The target is the molecular chaperone Tir from Saprospira.

Target sequence: MNSFEKVKNYLLDMGHEISHESVEDNLFVLNNENQGICNLMLDCEGDVLVMEQHIFDIEEKDAAFLKRLLQINRELIHGAFVLDEEGRRVLFRDTLALENLDRNELESSINAMAIALVEHAEEFMDVAAK

Starting binder: MKRSKKSIEELKEELEELKQRLKELLEMTEDENDKQHLQFFIQMLNLILKKGDTEQFEKAIKIMKDFIDEVAKEIEEEKR

A model of the two together, with the target as the first chain:
């Protein structure tokens, strides 16, 4: 079973809704409102699984919030909140080795995003509302 | 502070009302950046409703009420 099919089977076994899949692009997109999953992209190209979700946009140069993101990242078990190249979009991003990837590792990475979002939701909402 | 302690069910009802108002704003909004922010708020409220605690309910309610009140004032001023 190739890595793409293995990841698909894990996602379905977890009960996730796959909103889009492309064998050609080695890509899945997930949505699950109960877990804060909104267009979560899973890219199975090469030796790593890259998962990434756009969280919200920030106004330029809020250094205090950027410092806060780094502090939050220290608390995370998996993944990190990162900025896009232009520094305007906050993304959650994680990478997992595809070799010997098991269901628990994938589930833990997705759950880590949900846990982090729940824990910091009102703080992020407050920043976004300004 | 002790005179009006809302139940978890009452707080959830307020959050659901705020979520509905955000959805209505989303339908009226054309700017993509504003749409993203509204969608983000709705996503966070869904998550808080499912997995959050009472303190988070209260904080989210205040933040969203203030936000929606500010947006409502801007809409009124623009229509004048």
């Amino acid at each position: 079973m190739n890595s793409f099919e293995k990841v698909k089977n894990y996602l379905l076994d977890m009960g996730h809704e796959i909103s889009h899949e492309s064998v050609e692009d080695n890509l899945f997109v997930l949505n699950n409102e109960n877990q804060g999953i909104c267009n979560l992209m899973l890219d199975c190209e090469g030796d790593v699984l890259v998962m990434e979700q756009h969280i919200f946009d920030i106004e330029e140069k809020d250094a205090a919030f950027l410092k806060r993101l780094l502090q939050i990242n220290r608390e995370l078990i998996h993944g990190a909140f990162v900025l896009d190249e232009e520094g305007r979009r906050v993304l959650f991003r994680d990478t997992l080795a595809l070799e010997n990837l098991d269901r628990n590792e994938l589930e833990s990475s997705i759950n880590a995003m949900a846990i982090a979002l729940v824990e910091h939701a009102e703080e992020f909402m407050d920043v976004a509302a300004k | 502070m002790k005179r009006s302690k809302k139940s978890i069910e009452e707080l959830k009802e307020e959050l659901e009302e705020l979520k509905q108002r955000l959805k209505e704003l989303l339908e009226m909004t054309e700017d993509e950046n504003d749409k993203q922010h509204l969608q983000f708020f709705i996503q966070m409220l869904n998550l808080i409703l499912k997995k959050g605690d009472t303190e988070q309910f209260e904080k989210a309610i205040k933040i969203m009420k203030d936000f929606i009140d500010e947006v409502a004032k801007e809409i009124e001023e623009e229509k004048r």

All structures here are computer models, and every effect on binding is predicted from them, not measured.

What happens when the binder receives N33->R and Q36->N?

Prediction: Computed binding stays about level, and the starting design remains the parent sequence. R33 forms a salt bridge with target E59 but sits near the like charge of target R88. The shorter N36 gives up packing against target H54 and a hydrogen bond to the I55 backbone. Gains and losses may cancel.

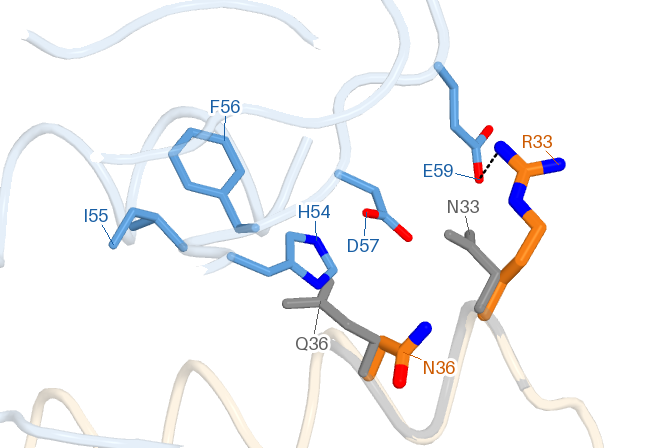
Q36->N and N33->R beside target H54, I55, D57 and E59, with old side chains gray, new ones orange and target residues blue. In every panel, a dashed line is a polar contact in that particular model; the text counts only contacts that most of the models share.

How does the binder fare with F41->L, M44->L and I48->Y in helix 2, plus I63->V in helix 3?

Prediction: It is expected to bind far worse. The original residues cover the helical target surface from L117 to A129, and all but I48 touch target M125. The variant cannot be placed reliably, so there are no new contacts to explain the drop.

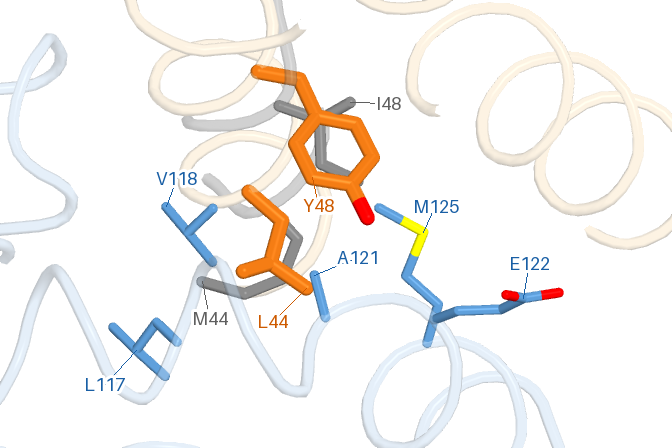
M44->L and I48->Y near target L117, A121 and M125.

What if two binder rings become nonaromatic, through F40->M and F67->L?

Prediction: Computed binding goes down sharply. F40 lies against target I55, F56, F124, M125 and A128, spanning a strand and a helix, whereas M40 reaches only H54 and I55. L67 still meets target A129, so position 40 is the likelier cause, though it is not tested alone.

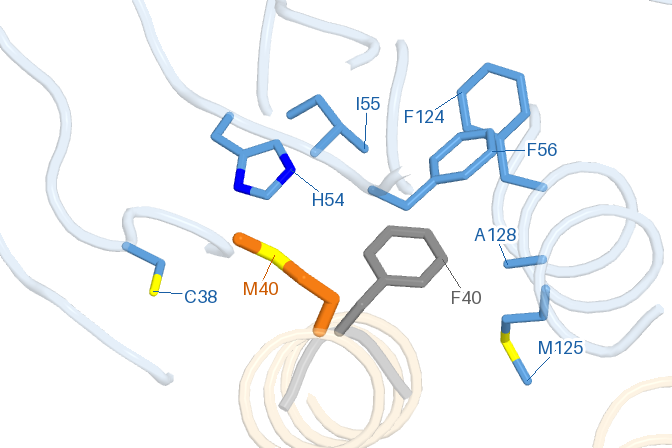
F40->M among target I55, F56, F124 and M125.

What do K59->R and I63->D do in binder helix 3?

Prediction: This pair is predicted to bind much worse. R59 adds a salt bridge with target E122, but D63 loses isoleucine's packing against target E122, M125 and D126 and brings a negative charge near E122. Repulsion and lost nonpolar contact probably outweigh the new bridge.

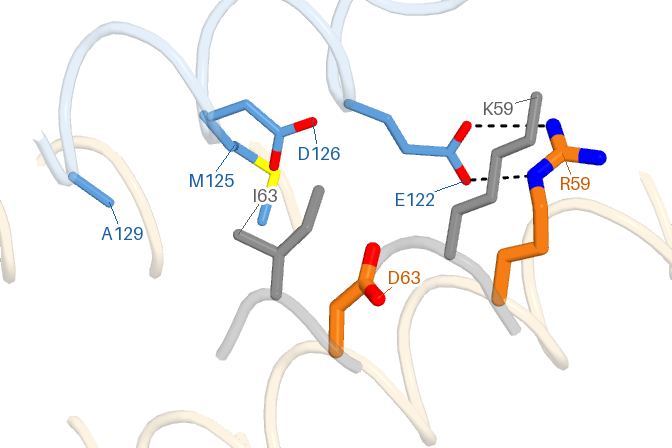
I63->D and K59->R facing target E122, M125 and D126.

Where do H37->N and N46->Q in helix 2 lead?

Prediction: Computed binding goes up, and this variant becomes the parent sequence. H37 only grazes the target, while N37 rests against target D57 and hydrogen-bonds to its backbone. Q46 trades a hydrogen bond with target E33 for one with N34, while packing against E33. Amides seem to suit these polar edges, but either replacement could be responsible.

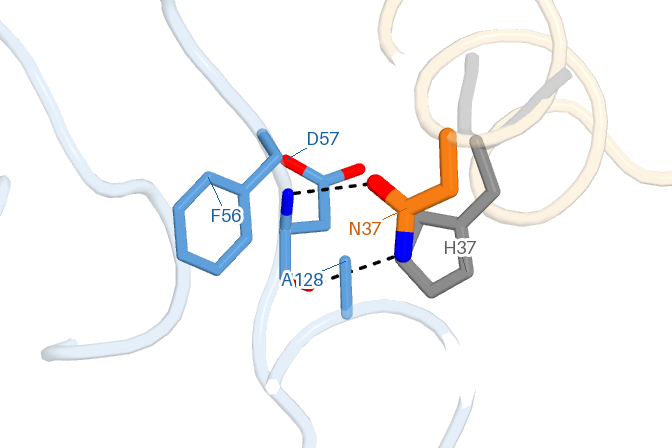
H37->N beside target F56, D57 and A128.

What follows from combining K6->M, Q46->N, I48->L and M64->T?

Prediction: The design is predicted to bind better, and all four replacements enter the parent sequence. M6, in a loop, has no stable target contact. N46 recovers its hydrogen bond to target E33, L48 keeps the contact with target A121, and T64 largely withdraws from target M125. Elsewhere, binder Q36 gains a hydrogen bond to target H54, and binder N37 one to the target A128 backbone, while some other contacts lapse. The benefit may come from a subtle resettling of the interface.

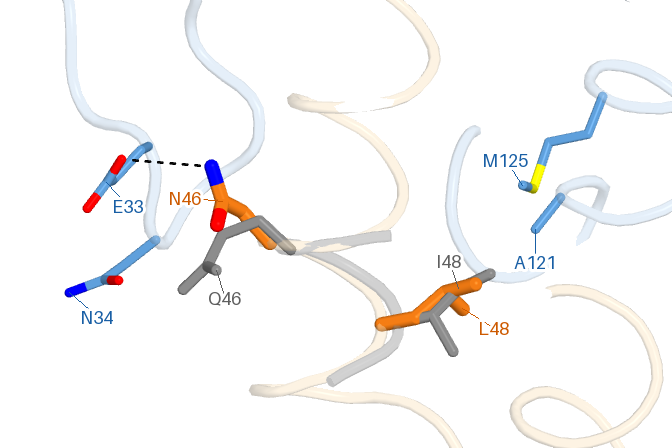
Q46->N and I48->L with target E33, N34, A121 and M125.

How does the interface respond to L47->F, K50->Y, K51->N and I63->N?

Prediction: There is a large fall in computed binding. F47 retains leucine's target neighbors, including G36, L117 and V118, and Y50 stays against target N34. N51 and N63 exchange packing, on target V118 and around M125 respectively, for backbone hydrogen bonds. As with D63, a polar side chain at 63 may be a poor substitute for isoleucine.

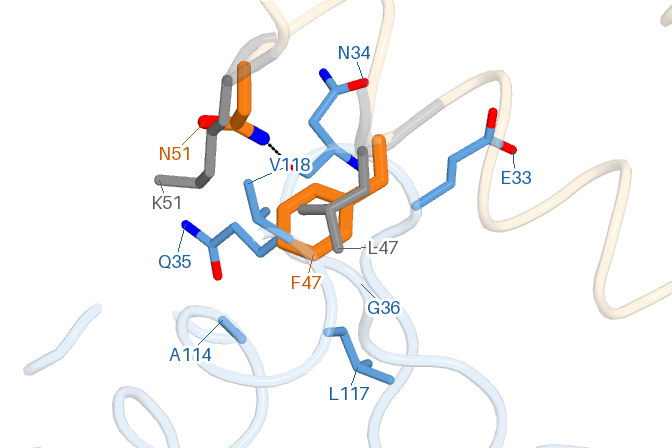
L47->F and K51->N near target N34, G36, L117 and V118.

Does a round of Q43->T, K51->F, Q56->K and A60->G change the picture?

Prediction: Computed binding hardly moves, so the parent sequence stays. T43 and K56 lose hydrogen bonds to the backbones of target G36 and V118 but still touch those residues. F51 meets V118 as lysine does, and G60 loses most contact with target M125. These positions appear tolerant.

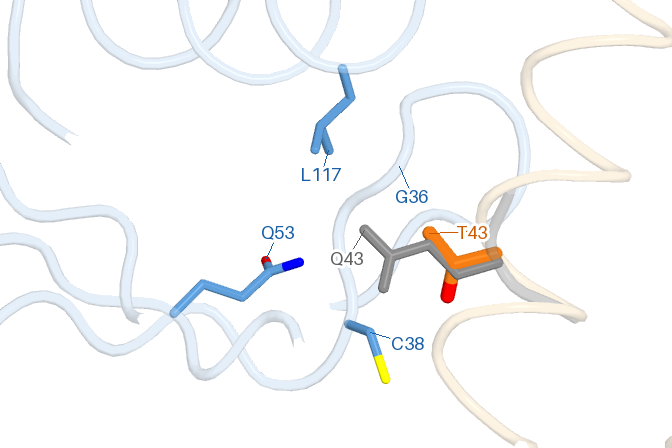
Q43->T beside target G36 and C38.

What about N33->K with Q43->I?

Prediction: The pair is expected to bind about as well as the parent sequence and is not kept. K33 reaches a salt bridge with target E59 that asparagine lacks. I43 swaps a backbone hydrogen bond for wider packing across target E33, G36 and C38. Extra contacts need not raise predicted affinity.

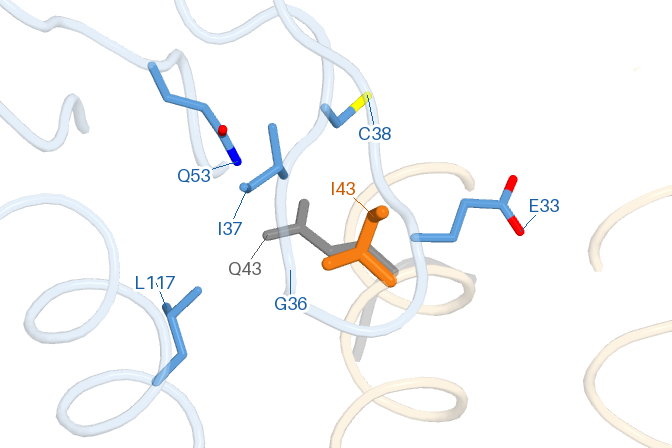
Q43->I with target E33, G36 and C38.

What is the effect of F41->H, K50->F, K59->R and F67->Y?

Prediction: Computed binding goes down. F41 covers target M125, A128 and A129, but the smaller, more polar H41 keeps only M125. The other replacements retain their target partners, N34, E122 and A129. Reduced coverage at 41 is a plausible cause, alongside lost hydrogen bonds from binder Q36 to target H54.

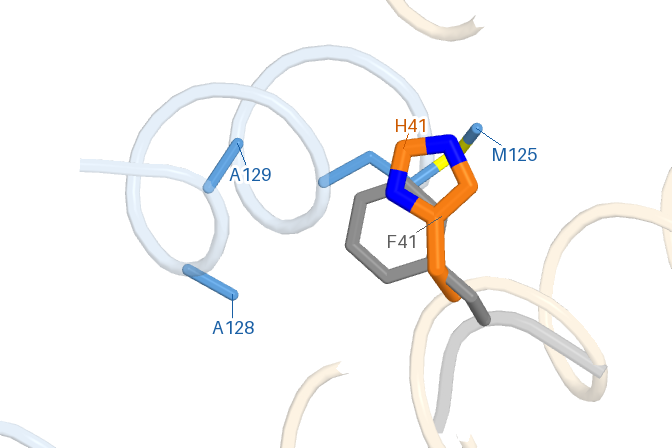
F41->H against target M125, A128 and A129.

How do the hydrophobic replacements F40->W, F41->M, L45->F and A60->V play out?

Prediction: Together they are predicted to bind far worse. W40 loses target M125, and M41 loses target A128 and A129, although F45 and V60 both touch M125. Binder Q36 again loses its hydrogen bonds to target H54. Shape seems to matter here as well as hydrophobicity.

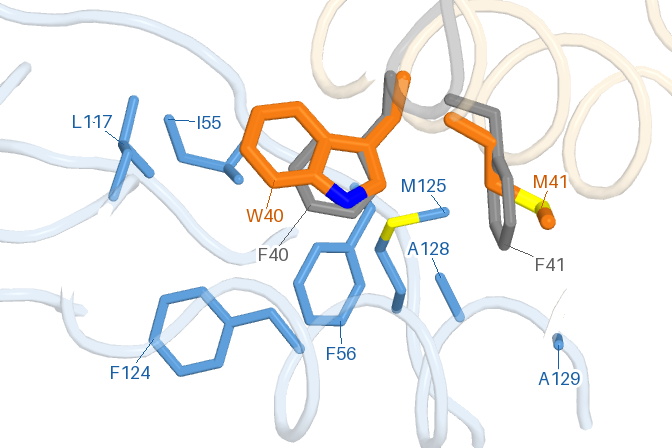
F40->W and F41->M among target F56, F124, M125 and A128.

What comes of pairing Q43->I with N46->Q?

Prediction: Computed binding is essentially unchanged, as is the parent sequence. I43 again spreads over target E33, G36 and C38, and Q46 moves its hydrogen bond from target E33 to N34. This target loop seems to accept either amide, hinting that N37 matters more in the earlier gain with Q46.

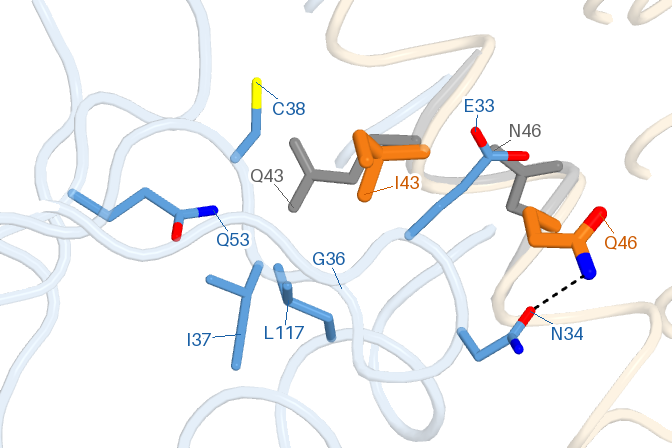
Q43->I and N46->Q near target E33, N34, G36 and C38.

And if the binder takes N33->R, F40->G, Q43->S and M44->W?

Prediction: Modelled binding drops steeply. Glycine removes the ring at 40, and W44 reaches the target residues that ring normally covers, apparently without making up for it. S43 loses the hydrogen bond to target G36, while R33 pairs with target D57 but approaches the positive R88 and R89. Any of these could contribute.

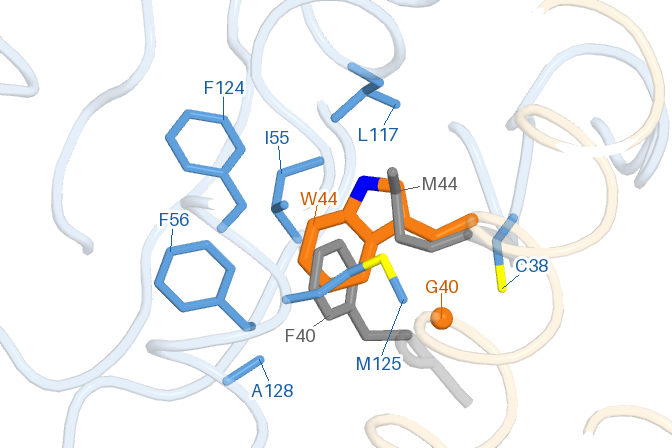
M44->W and F40->G with target I55, F56, F124 and M125.

What results from Q36->N, Q43->I, K50->N and Q56->K?

Prediction: Computed binding holds roughly steady, and the parent sequence is retained. N36 hydrogen-bonds to target D57 instead of H54 and I55, and N50 adds a bond to the target N34 backbone. I43 and K56 trade hydrogen bonds for packing. The bonds made by binder Q36 therefore look replaceable.

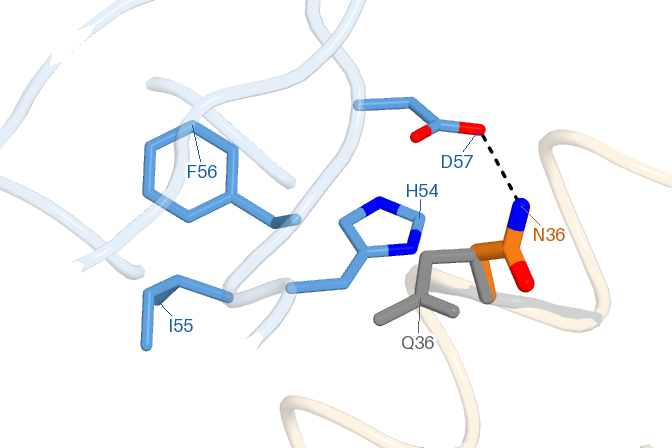
Q36->N along target H54, I55, F56 and D57.

What do two added lysines, M1->K and N33->K, bring?

Prediction: There is no clear change in computed binding, and neither is carried forward. Position 1 makes no lasting target contact in either form. K33 bridges to target E59 and hydrogen-bonds to the target K130 backbone, but water may compete with such peripheral interactions.

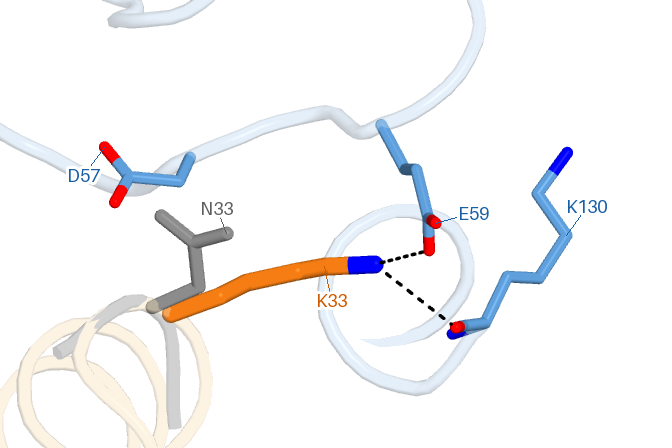
N33->K near target D57, E59 and K130.

How does a round of Q36->D, N37->Q, F40->Q and L47->S turn out?

Prediction: The variant is predicted to bind much worse, and it shifts on the target. D36 sits near the like charge of target D57, and Q37 bonds to the backbone of target A128 and A129 but no longer D57. Q40 leaves target F124, M125 and A128, while S47 only brushes leucine's former site. Lost hydrophobic packing and charge repulsion probably combine.

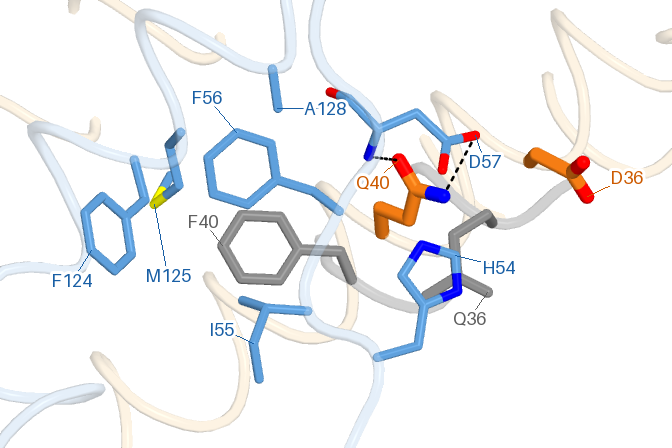
F40->Q and Q36->D beside target H54, F56, D57 and F124.

The best design overall comes from the sixth round. It carries K6->M, H37->N, I48->L and M64->T and is predicted to bind better than the start.

Final binder: MKRSKMSIEELKEELEELKQRLKELLEMTEDENDKQNLQFFIQMLNLLLKKGDTEQFEKAIKITKDFIDEVAKEIEEEKR

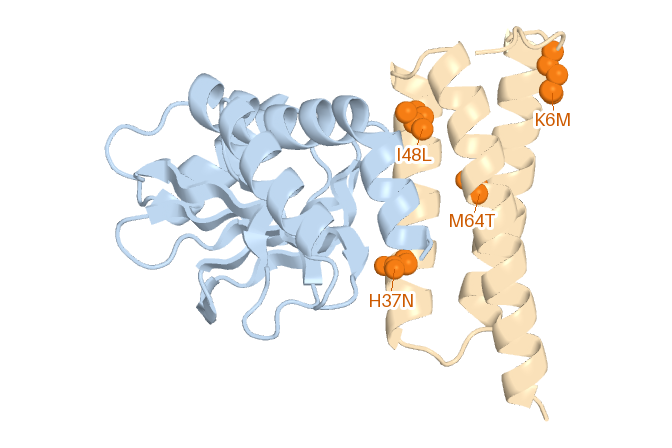
The final complex, with the target pale blue, the binder pale orange and side chains that differ from the start as orange spheres.

The predictions favor a closely fitted hydrophobic center. Binder F40 joins target I55 and F56 to the helix around M125, and binder F41 covers target M125, A128 and A129. Binder M44 and L47 supply nonaromatic, nonpolar packing around target L117, and binder I63 does so between target E122 and D126. Every round that alters any of these five positions lowers computed binding, though none is changed alone.

Around that center, the predictions favor neutral hydrogen-bonding side chains: glutamine or asparagine at binder 36 and asparagine at 37 along the target H54 to D57 strand, and an amide at binder 46 for target E33 or N34. Binder positions 33, 43 and 56 appear to tolerate variety with little to gain. The models argue against resizing the rings at 40 and 41, putting polar residues in the hydrophobic center, and placing acidic side chains next to target D57 or E122.